# Mutating a nanobody against a Campylobacterales thioredoxin

The target was a thioredoxin from Campylobacterales, a member of a family of small redox proteins.

Target sequence: MQKINVVCATCLKINKIPKKDSYKKALCGECKNSLLEKNILDVNEYNLDHILMNSDIPVIIDFWAPWCGPCKSFSPIFEETSKSFVLKALFIKINTQEEQNIAQKYGIQSIPTLVIFKNAEEIKRVSGLIDPTKLSILVQDHL

Starting nanobody: DVQLQASGGGSVQAGGSLRLSCVASQNIFESAISGWYRQVPGSQRERVALISRDRTNYAGSVEGRFTISRDNAKNSIYLQMNNLKPEDSAVYYCRAFNGVTYWGQGTQVTVSS

This is the structural model for those sequences.
């Protein structure tokens, strides 16, 4: 039986769950919220490394800022797509205006920028607005 | 330009111990997600242990037997490997990620039954 570690999008607790093609029910061992209910969260410098180090599923990152018009257009696309990948990929958002140290560390030179991590390694980076179909395909290709 | 140099590999009988070292040419480990990966020929590289600040992560197959640590004054990370098993035999690579990924040269670990 293969098990994987996933990070709860509500409380950040690490949950070891069986790897499956689909899940009917999964509860966080700490906060008891459904792991299927929420798959997107805002992240800061204090919890980013925890998420990246402890996730056995890909982490999909939207780097954005409040002043960025295209970022505002992308946000609902990113959120809706996250619902299709619960427990397959974790979606996080990083506000580069508030998290300037993260933006500098990761060399974020334009926004929106999408970055995909797997096994604490950056495996894909795409700048600019991505439509829902292309985003879904991109995430699926890196599972 | 950061360079990582791994050392400490070798041959050991099952149940034995080894300590791997990785020295960086610059102060990088203090703020990086750093750690050790291993690879058997013909297989994908797998995560063994990670460290960032005071947080650590271990693959399930090594938890309880391996310990990662960092010494910022020496620009080094270490992997203490206890109770070694033949399935731990691999080339071990150290890595640091601070927005850019740096890999060390591999060091061979061979565990005889």
């Amino acid at each position: 039986m293969q098990k994987i570690n996933v990070v709860c999008a509500t409380c950040l607790k690490i949950n070891k769950i069986p790897k499956k093609d689909s899940y009917k029910k999964a509860l966080c061992g700490e906060c008891k919220n459904s792991l299927l209910e929420k798959n997107i969260l805002d992240v800061n410098e204090y919890n980013l490394d925890h998420i990246l180090m402890n996730s056995d599923i890909p982490v999909i990152i939207d780097f954005w800022a409040p002043w960025c018009g295209p970022c505002k257009s992308f946000s609902p696309i990113f959120e809706e797509t996250s619902k299709s990948f619960v427990l397959k990929a974790l979606f996080i958002k990083i506000n580069t205006q508030e998290e300037q140290n993260i933006a500098q560390k990761y060399g974020i030179q334009s926004i929106p920028t999408l970055v995909i991590f797997k096994n604490a390694e950056e495996i894909k980076r795409v700048s600019g607005l991505i439509d829902p179909t292309k985003l879904s395909i991109l995430v699926q290709d890196h599972l | 330009d950061v360079q990582l140099q791994a050392s400490g590999g070798g041959s050991v009988q099952a149940g034995g111990s080894l300590r791997l070292s990785c020295v960086a040419s610059q102060n990088i480990f203090e703020s990086a997600i750093s750690g050790w990966y291993r690879q058997v020929p013909g297989s994908q590289r797998e995560r063994v242990a990670l460290i960032s600040r005071d947080r650590t992560n271990y693959a399930g197959s090594v938890e309880g037997r391996f310990t990662i640590s960092r010494d910022n004054a020496k620009n080094s990370i270490y992997l203490q490997m206890n109770n070694l098993k033949p399935e731990d035999s691999a080339v071990y690579y150290c890595r640091a990620f601070n927005g850019v990924t740096y890999w060390g040269q591999g060091t061979q670990v061979t565990v005889s039954s």

Numbering runs sequentially along each chain, without an antibody scheme. The site included a helical stretch of the target bearing Asp49, His50, Leu52, Met53 and Asn54, helical Lys105 and Tyr106, strand residues Phe117 and Glu121, and loop residues Asp56, Asn119 and Ala120.

Nothing here was measured: all structures and outcomes were predicted. Each trial mutated the binder and was compared with the parent sequence, the best design up to that point.

## Trial 1: Phe97Thr

Phe97, in CDR3, packed against the target's Tyr106 and Phe117. With Phe97Thr, predicted affinity rose, and the variant became the parent sequence. Threonine only grazed target Ala120, but binder Arg53 gained a salt bridge to target Glu45, and binder Arg95 a hydrogen bond to the target's Asn119 backbone. Although some packing was lost, removing the ring may have let the binder settle better.

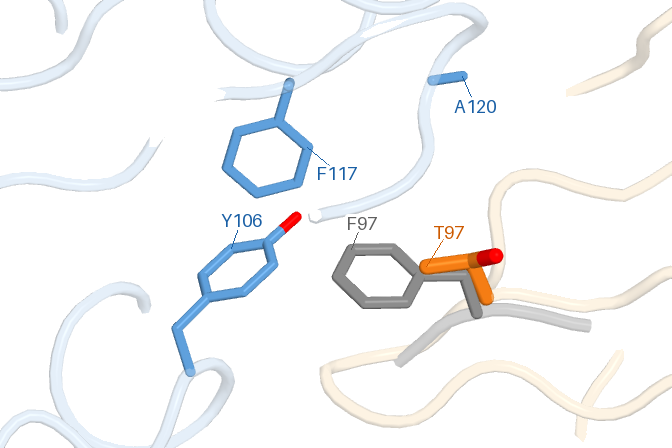
Phe97Thr with Tyr106, Phe117 and Ala120; the old side chain is gray, the new one orange and target residues blue. Throughout, dashed lines are the polar contacts of just the one model drawn; the discussion ignores those that don't recur across predictions.

## Trial 2: Ile33Leu

Ile33, in CDR1, lay against the target's Asp49, Leu52, Met53 and Ala120. The computed verdict on Ile33Leu was a greatly impaired binder. No reliable pose emerged. Leucine differs only in branching, suggesting that shape mattered in this parent.

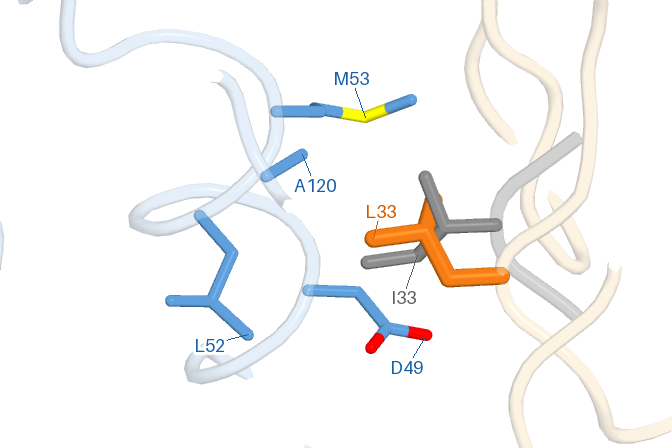
Ile33Leu with target Asp49, Leu52, Met53 and Ala120.

## Trial 3: Ile33Val

Valine kept the branching of Ile33 but offered the same target patch one carbon less. It left the predicted hold far looser. The complex could not be placed with confidence; perhaps valine reached too short.

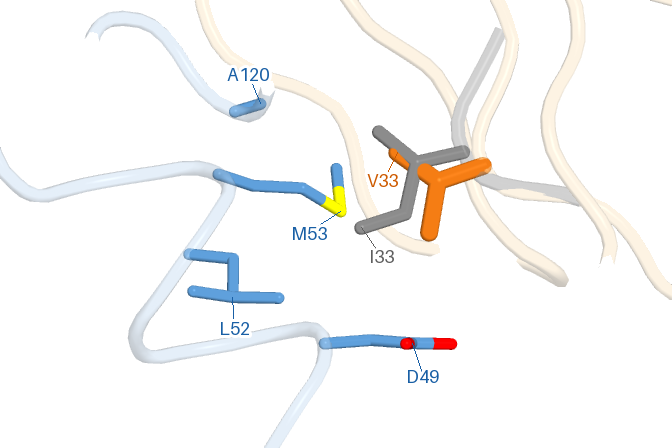
Ile33Val with target Asp49, Leu52, Met53 and Ala120.

## Trial 4: Gly99Glu

Gly99, in CDR3, brushed the target's Lys105 and Tyr106. With Gly99Glu, predicted affinity fell sharply. No dependable pose remained. Despite the nearby lysine, the loop may have needed glycine's small size or backbone freedom more than a complementary charge.

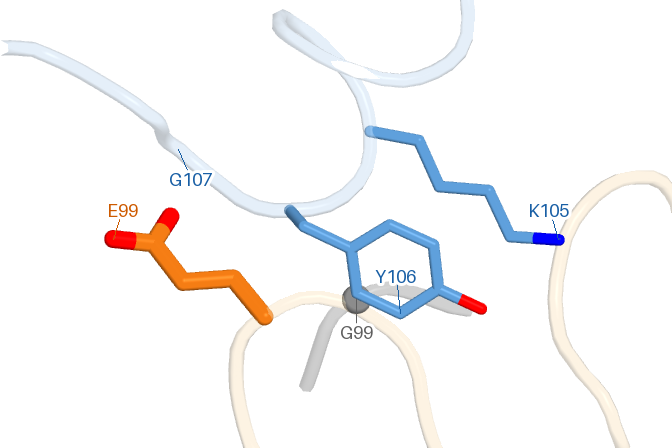
Gly99Glu with target Lys105, Tyr106 and Gly107.

## Trial 5: Leu50Ala

Leu50, in CDR2, rested on the target's Met53. The alanine variant was predicted to be a much poorer binder. Its placement was uncertain, but a lone methyl group probably covered the hydrophobic methionine poorly.

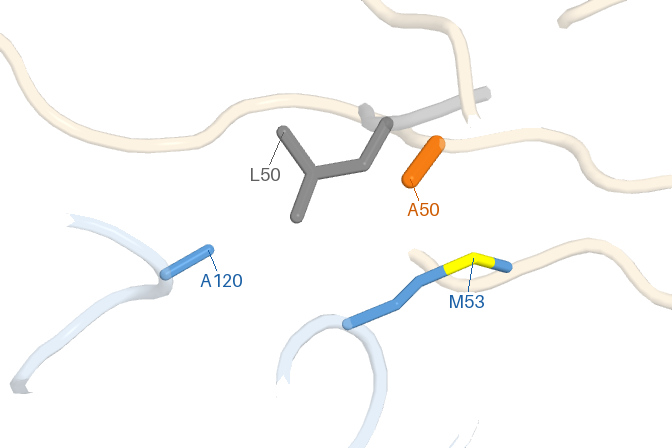
Leu50Ala with target Met53 and Ala120.

## Trial 6: Val100Arg

Val100, in CDR3, made no lasting contact with the target. Val100Arg left the modelled hold about as it was, and the parent sequence stayed. Arginine found no steady partner either, which likely explained the indifference.

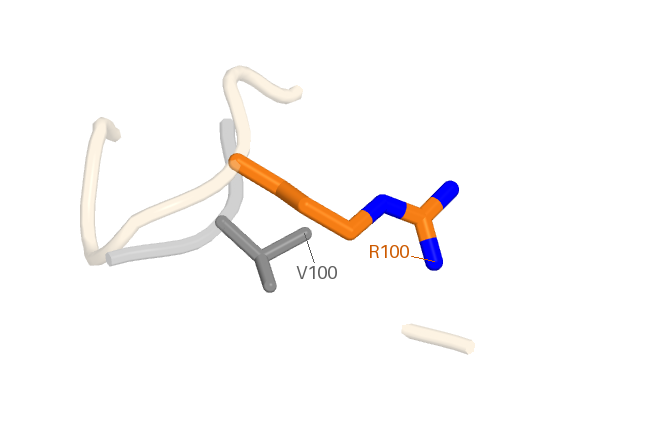
Val100Arg, with no target residue close enough to draw.

## Trial 7: Gly99Ala

Alanine added just a methyl group where Gly99 skirted the target's Lys105 and Tyr106. Predicted affinity fell, and the mutation was dropped. Ala99 packed on Tyr106, but binder Arg53 lost its salt bridge to target Glu45. Even this small addition may have shifted the binder.

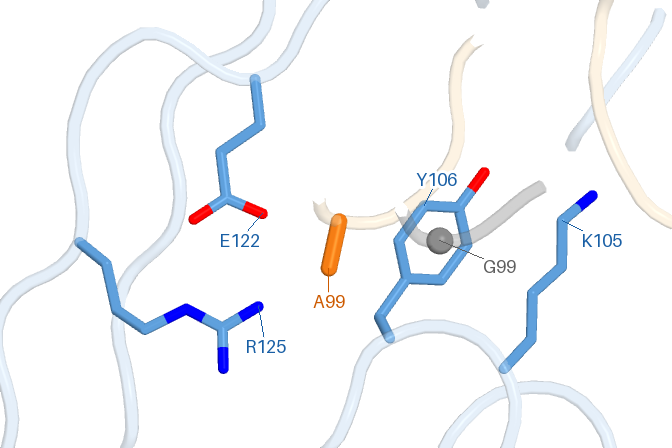
Gly99Ala with target Lys105, Tyr106, Glu122 and Arg125.

## Trial 8: Ile33Lys + Ser52His

Ile33 covered the patch around target Met53, while CDR2's Ser52 touched that methionine and hydrogen-bonded to target Asp49. The computed verdict on the pair was a severely impaired binder. No credible pose was found. A buried charge or a crowding ring could each have been responsible.

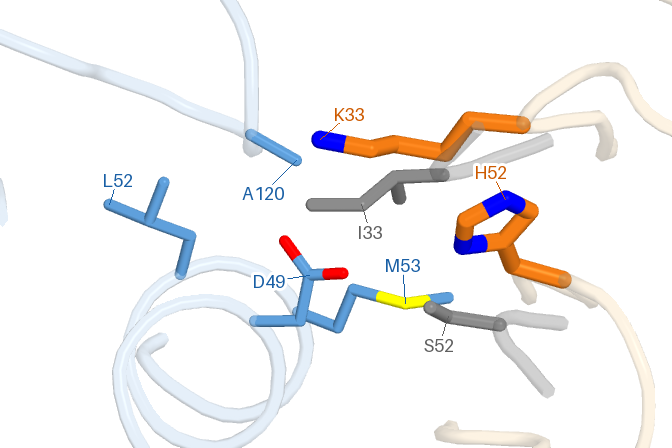
Ile33Lys + Ser52His with target Asp49, Leu52, Met53 and Ala120.

## Trial 9: Arg55Glu

Arg55, in CDR2, packed on the target's His50 and Met53 and hydrogen-bonded to its Tyr46 backbone. Arg55Glu left the predicted hold far tighter and was carried forward. Glutamate kept the packing and hydrogen-bonded to target His50 and Asn54, whose side chains can both donate to a carboxylate. Binder Asn57 also regained a bond to the Met53 backbone. These gains apparently outweighed losing the links from binder Ser52 and Arg53 to target Asp49 and Glu45.

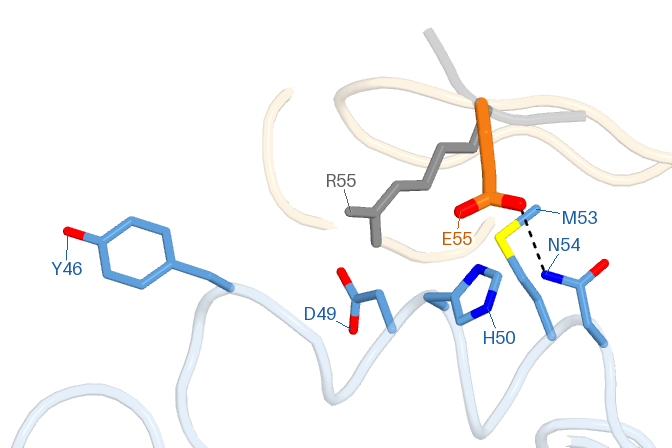
Arg55Glu with target Tyr46, Asp49, His50, Met53 and Asn54.

## Trial 10: Ser52Asp + Asn98Asp

Ser52 now leaned on target Met53, and CDR3's Asn98 packed against and hydrogen-bonded to target Lys105. With both changed to aspartate, predicted affinity dropped steeply. No trustworthy pose resulted. Asp52 might have been repelled by target Asp49, but neither mutation was tested alone.

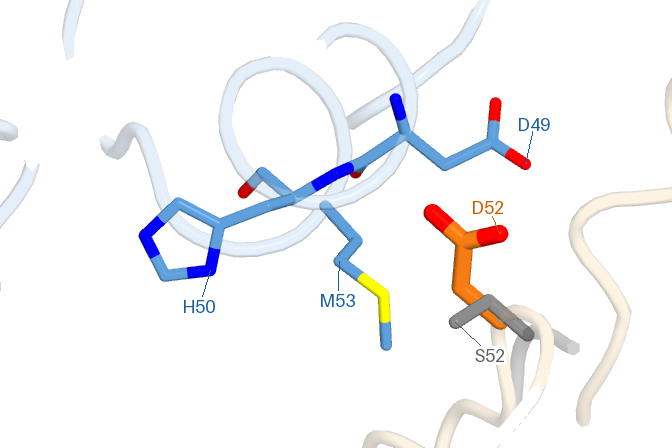
Ser52Asp, laid onto the earlier design's pose, with target Asp49, His50 and Met53.

## Trial 11: Leu50Val + Arg95Lys

Leu50 contacted target Met53; CDR3's Arg95 bonded to the backbone of target Asn119 and Ala120 and formed a salt bridge with Glu121. The variant was predicted to be a far weaker binder. Its pose was unresolved. Valine's shorter reach or lysine's more limited hydrogen bonding could have been the cause.

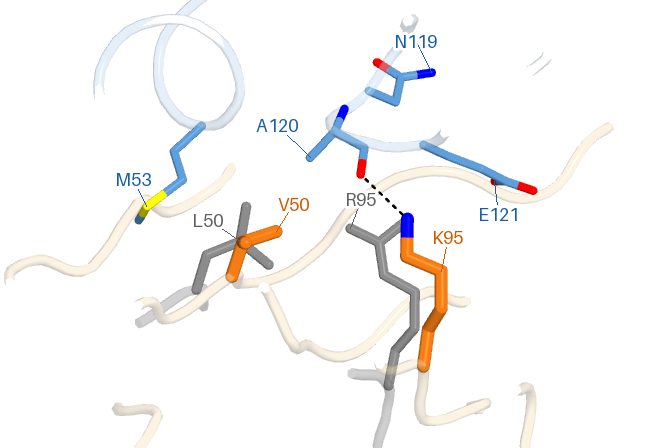
Leu50Val + Arg95Lys with target Met53, Asn119, Ala120 and Glu121.

## Trial 12: Ile33Leu + Thr97Leu

Ile33 packed on the target's Asp49, Leu52 and Met53, while Thr97 scarcely reached its Ala120. The pair tightened the predicted hold and entered the parent sequence. Leu33 kept Asp49 and Met53, and Leu97 reached target Phe117, a suitable hydrophobic partner. Binder Arg47 gained a salt bridge to target Asp56, and binder Trp103 replaced Thr101 against target Glu121. Neither mutation could be credited alone, but the contrast with trial 2 suggested that Leu33 depended on its context.

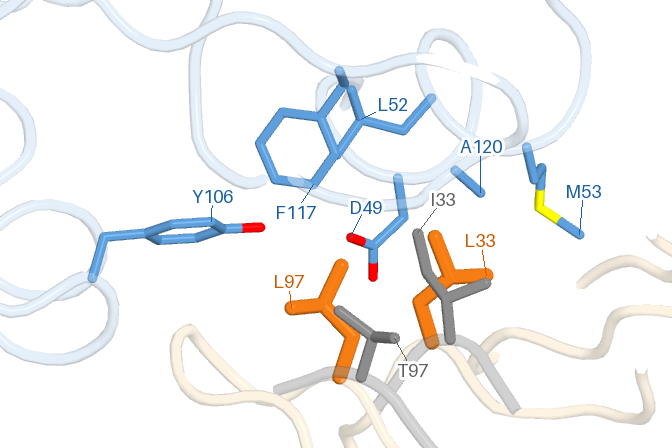
Ile33Leu + Thr97Leu with target Asp49, Leu52, Met53, Tyr106, Phe117 and Ala120.

## Trial 13: Gly99Tyr

Gly99 still lay lightly against the target's Lys105 and Tyr106. With tyrosine there, predicted affinity fell a long way. Tyr99 bonded backbone to backbone with Lys105, packed on target Gly107 and hydrogen-bonded to target Gln109, but binder Asn98 lost its bond to Lys105. The added contacts may have come at the cost of a strained loop.

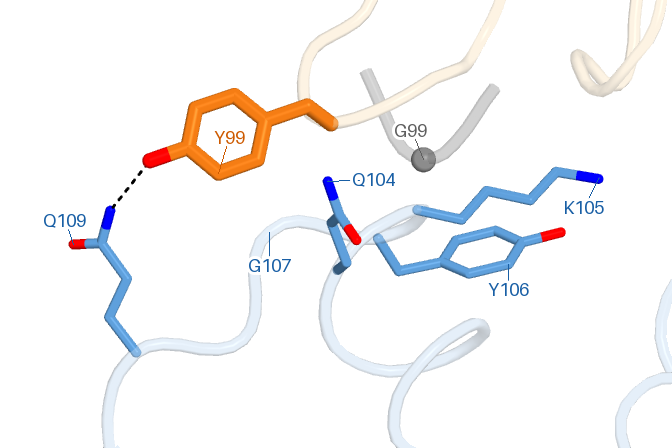
Gly99Tyr with target Gln104, Lys105, Tyr106, Gly107 and Gln109.

## Trial 14: Leu97Phe

Leu97 packed on target Phe117, and this mutation restored the starting residue. The computed verdict was an impaired binder, so leucine stayed. Phe97 reached target Tyr106 as well, but binder Asn98 lost its bond to target Lys105. As in trial 1, the ring seemed too bulky for the best fit.

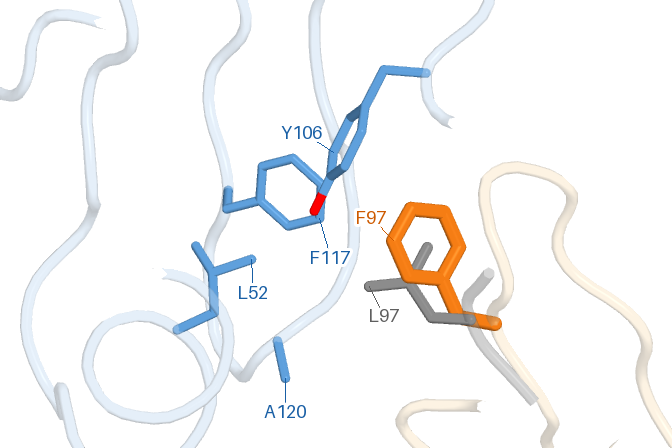
Leu97Phe with target Leu52, Tyr106, Phe117 and Ala120.

## Trial 15: Asn57Ser + Gly99Arg

CDR2's Asn57 hydrogen-bonded to target Asn54 and the Met53 backbone, while Gly99 bordered target Lys105 and Tyr106. The pair loosened the predicted hold and was discarded. Ser57 kept Met53 but lost Asn54. Arg99 made a backbone bond with Lys105, while binder Asn98 lost its own bond there. Either loss might have outweighed the packing gained elsewhere.

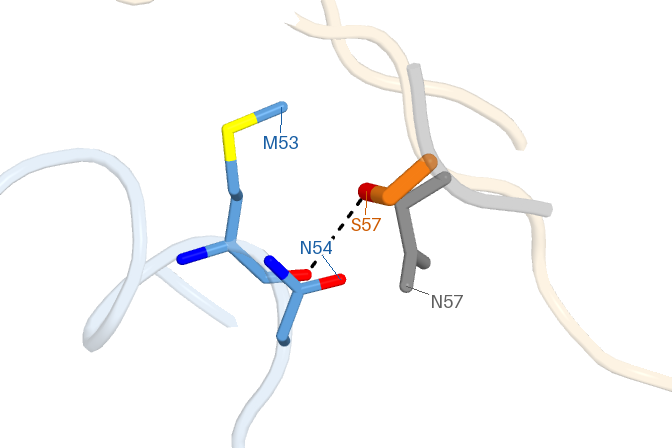
Asn57Ser with target Met53 and Asn54.

## Trial 16: Leu33Val + Gly99Trp

Leu33 sat on the target's Asp49 and Met53, and Gly99 beside its Lys105 and Tyr106. Under this pair, predicted affinity fell heavily. Val33 kept the same partners and Trp99 engaged Lys105, while binder Arg95 traded its bond to the target's Ala120 backbone for a salt bridge with Glu121. The contacts did not explain so large a drop, though both positions had been sensitive before.

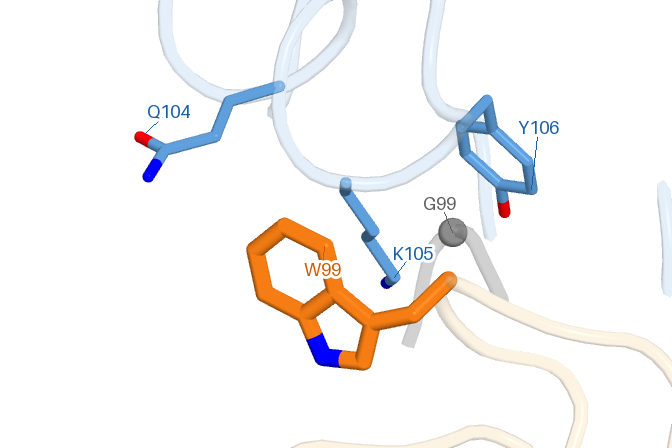
Gly99Trp with target Gln104, Lys105 and Tyr106.

## Trial 17: Leu50Phe

This mutation enlarged Leu50, which packed on target Met53. The variant was predicted to be a poorer binder. Phe50 also reached target Ala120, but binder Arg47 lost its salt bridge to target Asp56, and binder Asn57 its packing on Met53. The ring may have displaced its neighbours.

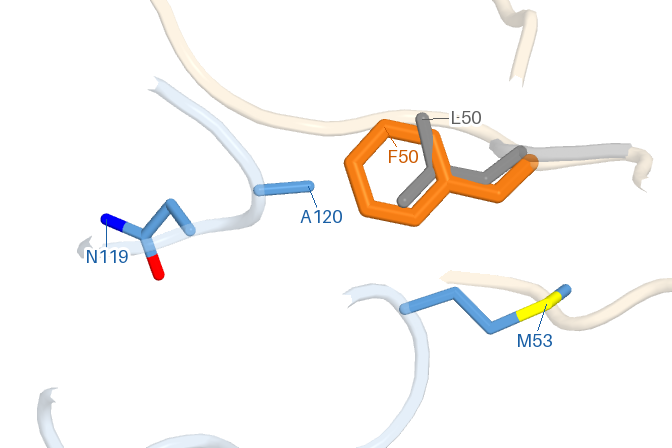
Leu50Phe with target Met53, Asn119 and Ala120.

## Trial 18: Leu50Phe + Ile51Leu

Leu50 packed on target Met53, which its CDR2 neighbour Ile51 only grazed. The pair left the predicted hold far looser. Phe50 again reached target Ala120 and Leu51 stayed marginal, but binder Leu97 and Trp103 lost target Phe117 and Glu121, respectively. Set beside trial 17, Ile51Leu appeared to deepen the loss, perhaps by reshaping the binder.

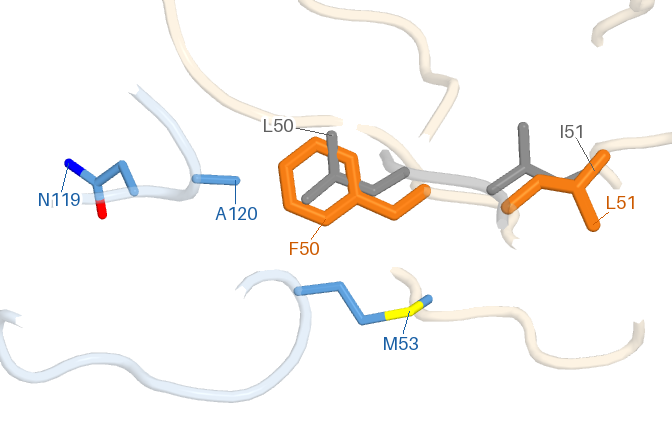
Leu50Phe + Ile51Leu with target Met53, Asn119 and Ala120.

## The final design

The best design came from trial 12 and differed from the start by Ile33Leu + Arg55Glu + Phe97Leu. It was predicted to bind far better than the start, with a confidently modelled interface.

Final sequence: DVQLQASGGGSVQAGGSLRLSCVASQNIFESALSGWYRQVPGSQRERVALISRDETNYAGSVEGRFTISRDNAKNSIYLQMNNLKPEDSAVYYCRALNGVTYWGQGTQVTVSS

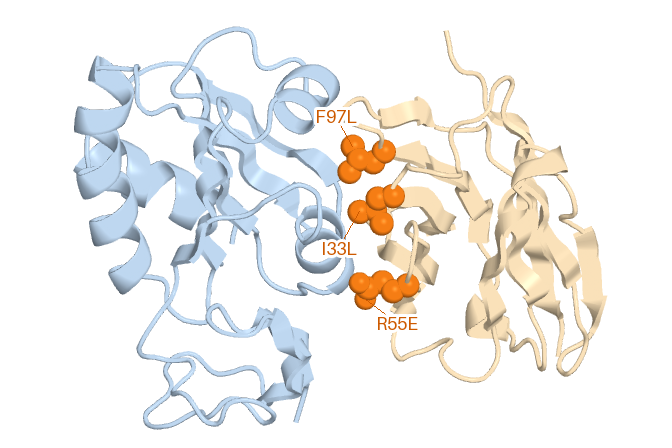
The final complex, with the target pale blue, the binder pale orange and side chains differing from the start as orange spheres.

## What this target wants from a binder

The predictions favored enclosing target Met53 with modestly sized side chains: binder Leu33, Leu50 and Ser52. Beside them, binder Glu55 hydrogen-bonded to target His50 and Asn54, supported by binder Asn57; that glutamate gave the clearest single gain. Against target Phe117, leucine at binder position 97 was preferred to phenylalanine.

Other contacts completed the modelled interface, though none was tested alone. Binder Arg45 and Arg47 paired with target Glu121 and Asp56, binder Tyr37 and Arg95 bonded to the target's Asn119 and Ala120 backbone, binder Asn98 bonded to target Lys105, and binder Trp103 packed on Glu121.

The predictions argued against shrinking or enlarging binder Leu50, against valine at position 33, and against replacing Gly99, where every variant fared worse even when it added contacts. Bulk or charge at position 52 was also suspect, although tried only in pairs. Overall, they favored a close fit with matched hydrogen bonds over larger side chains.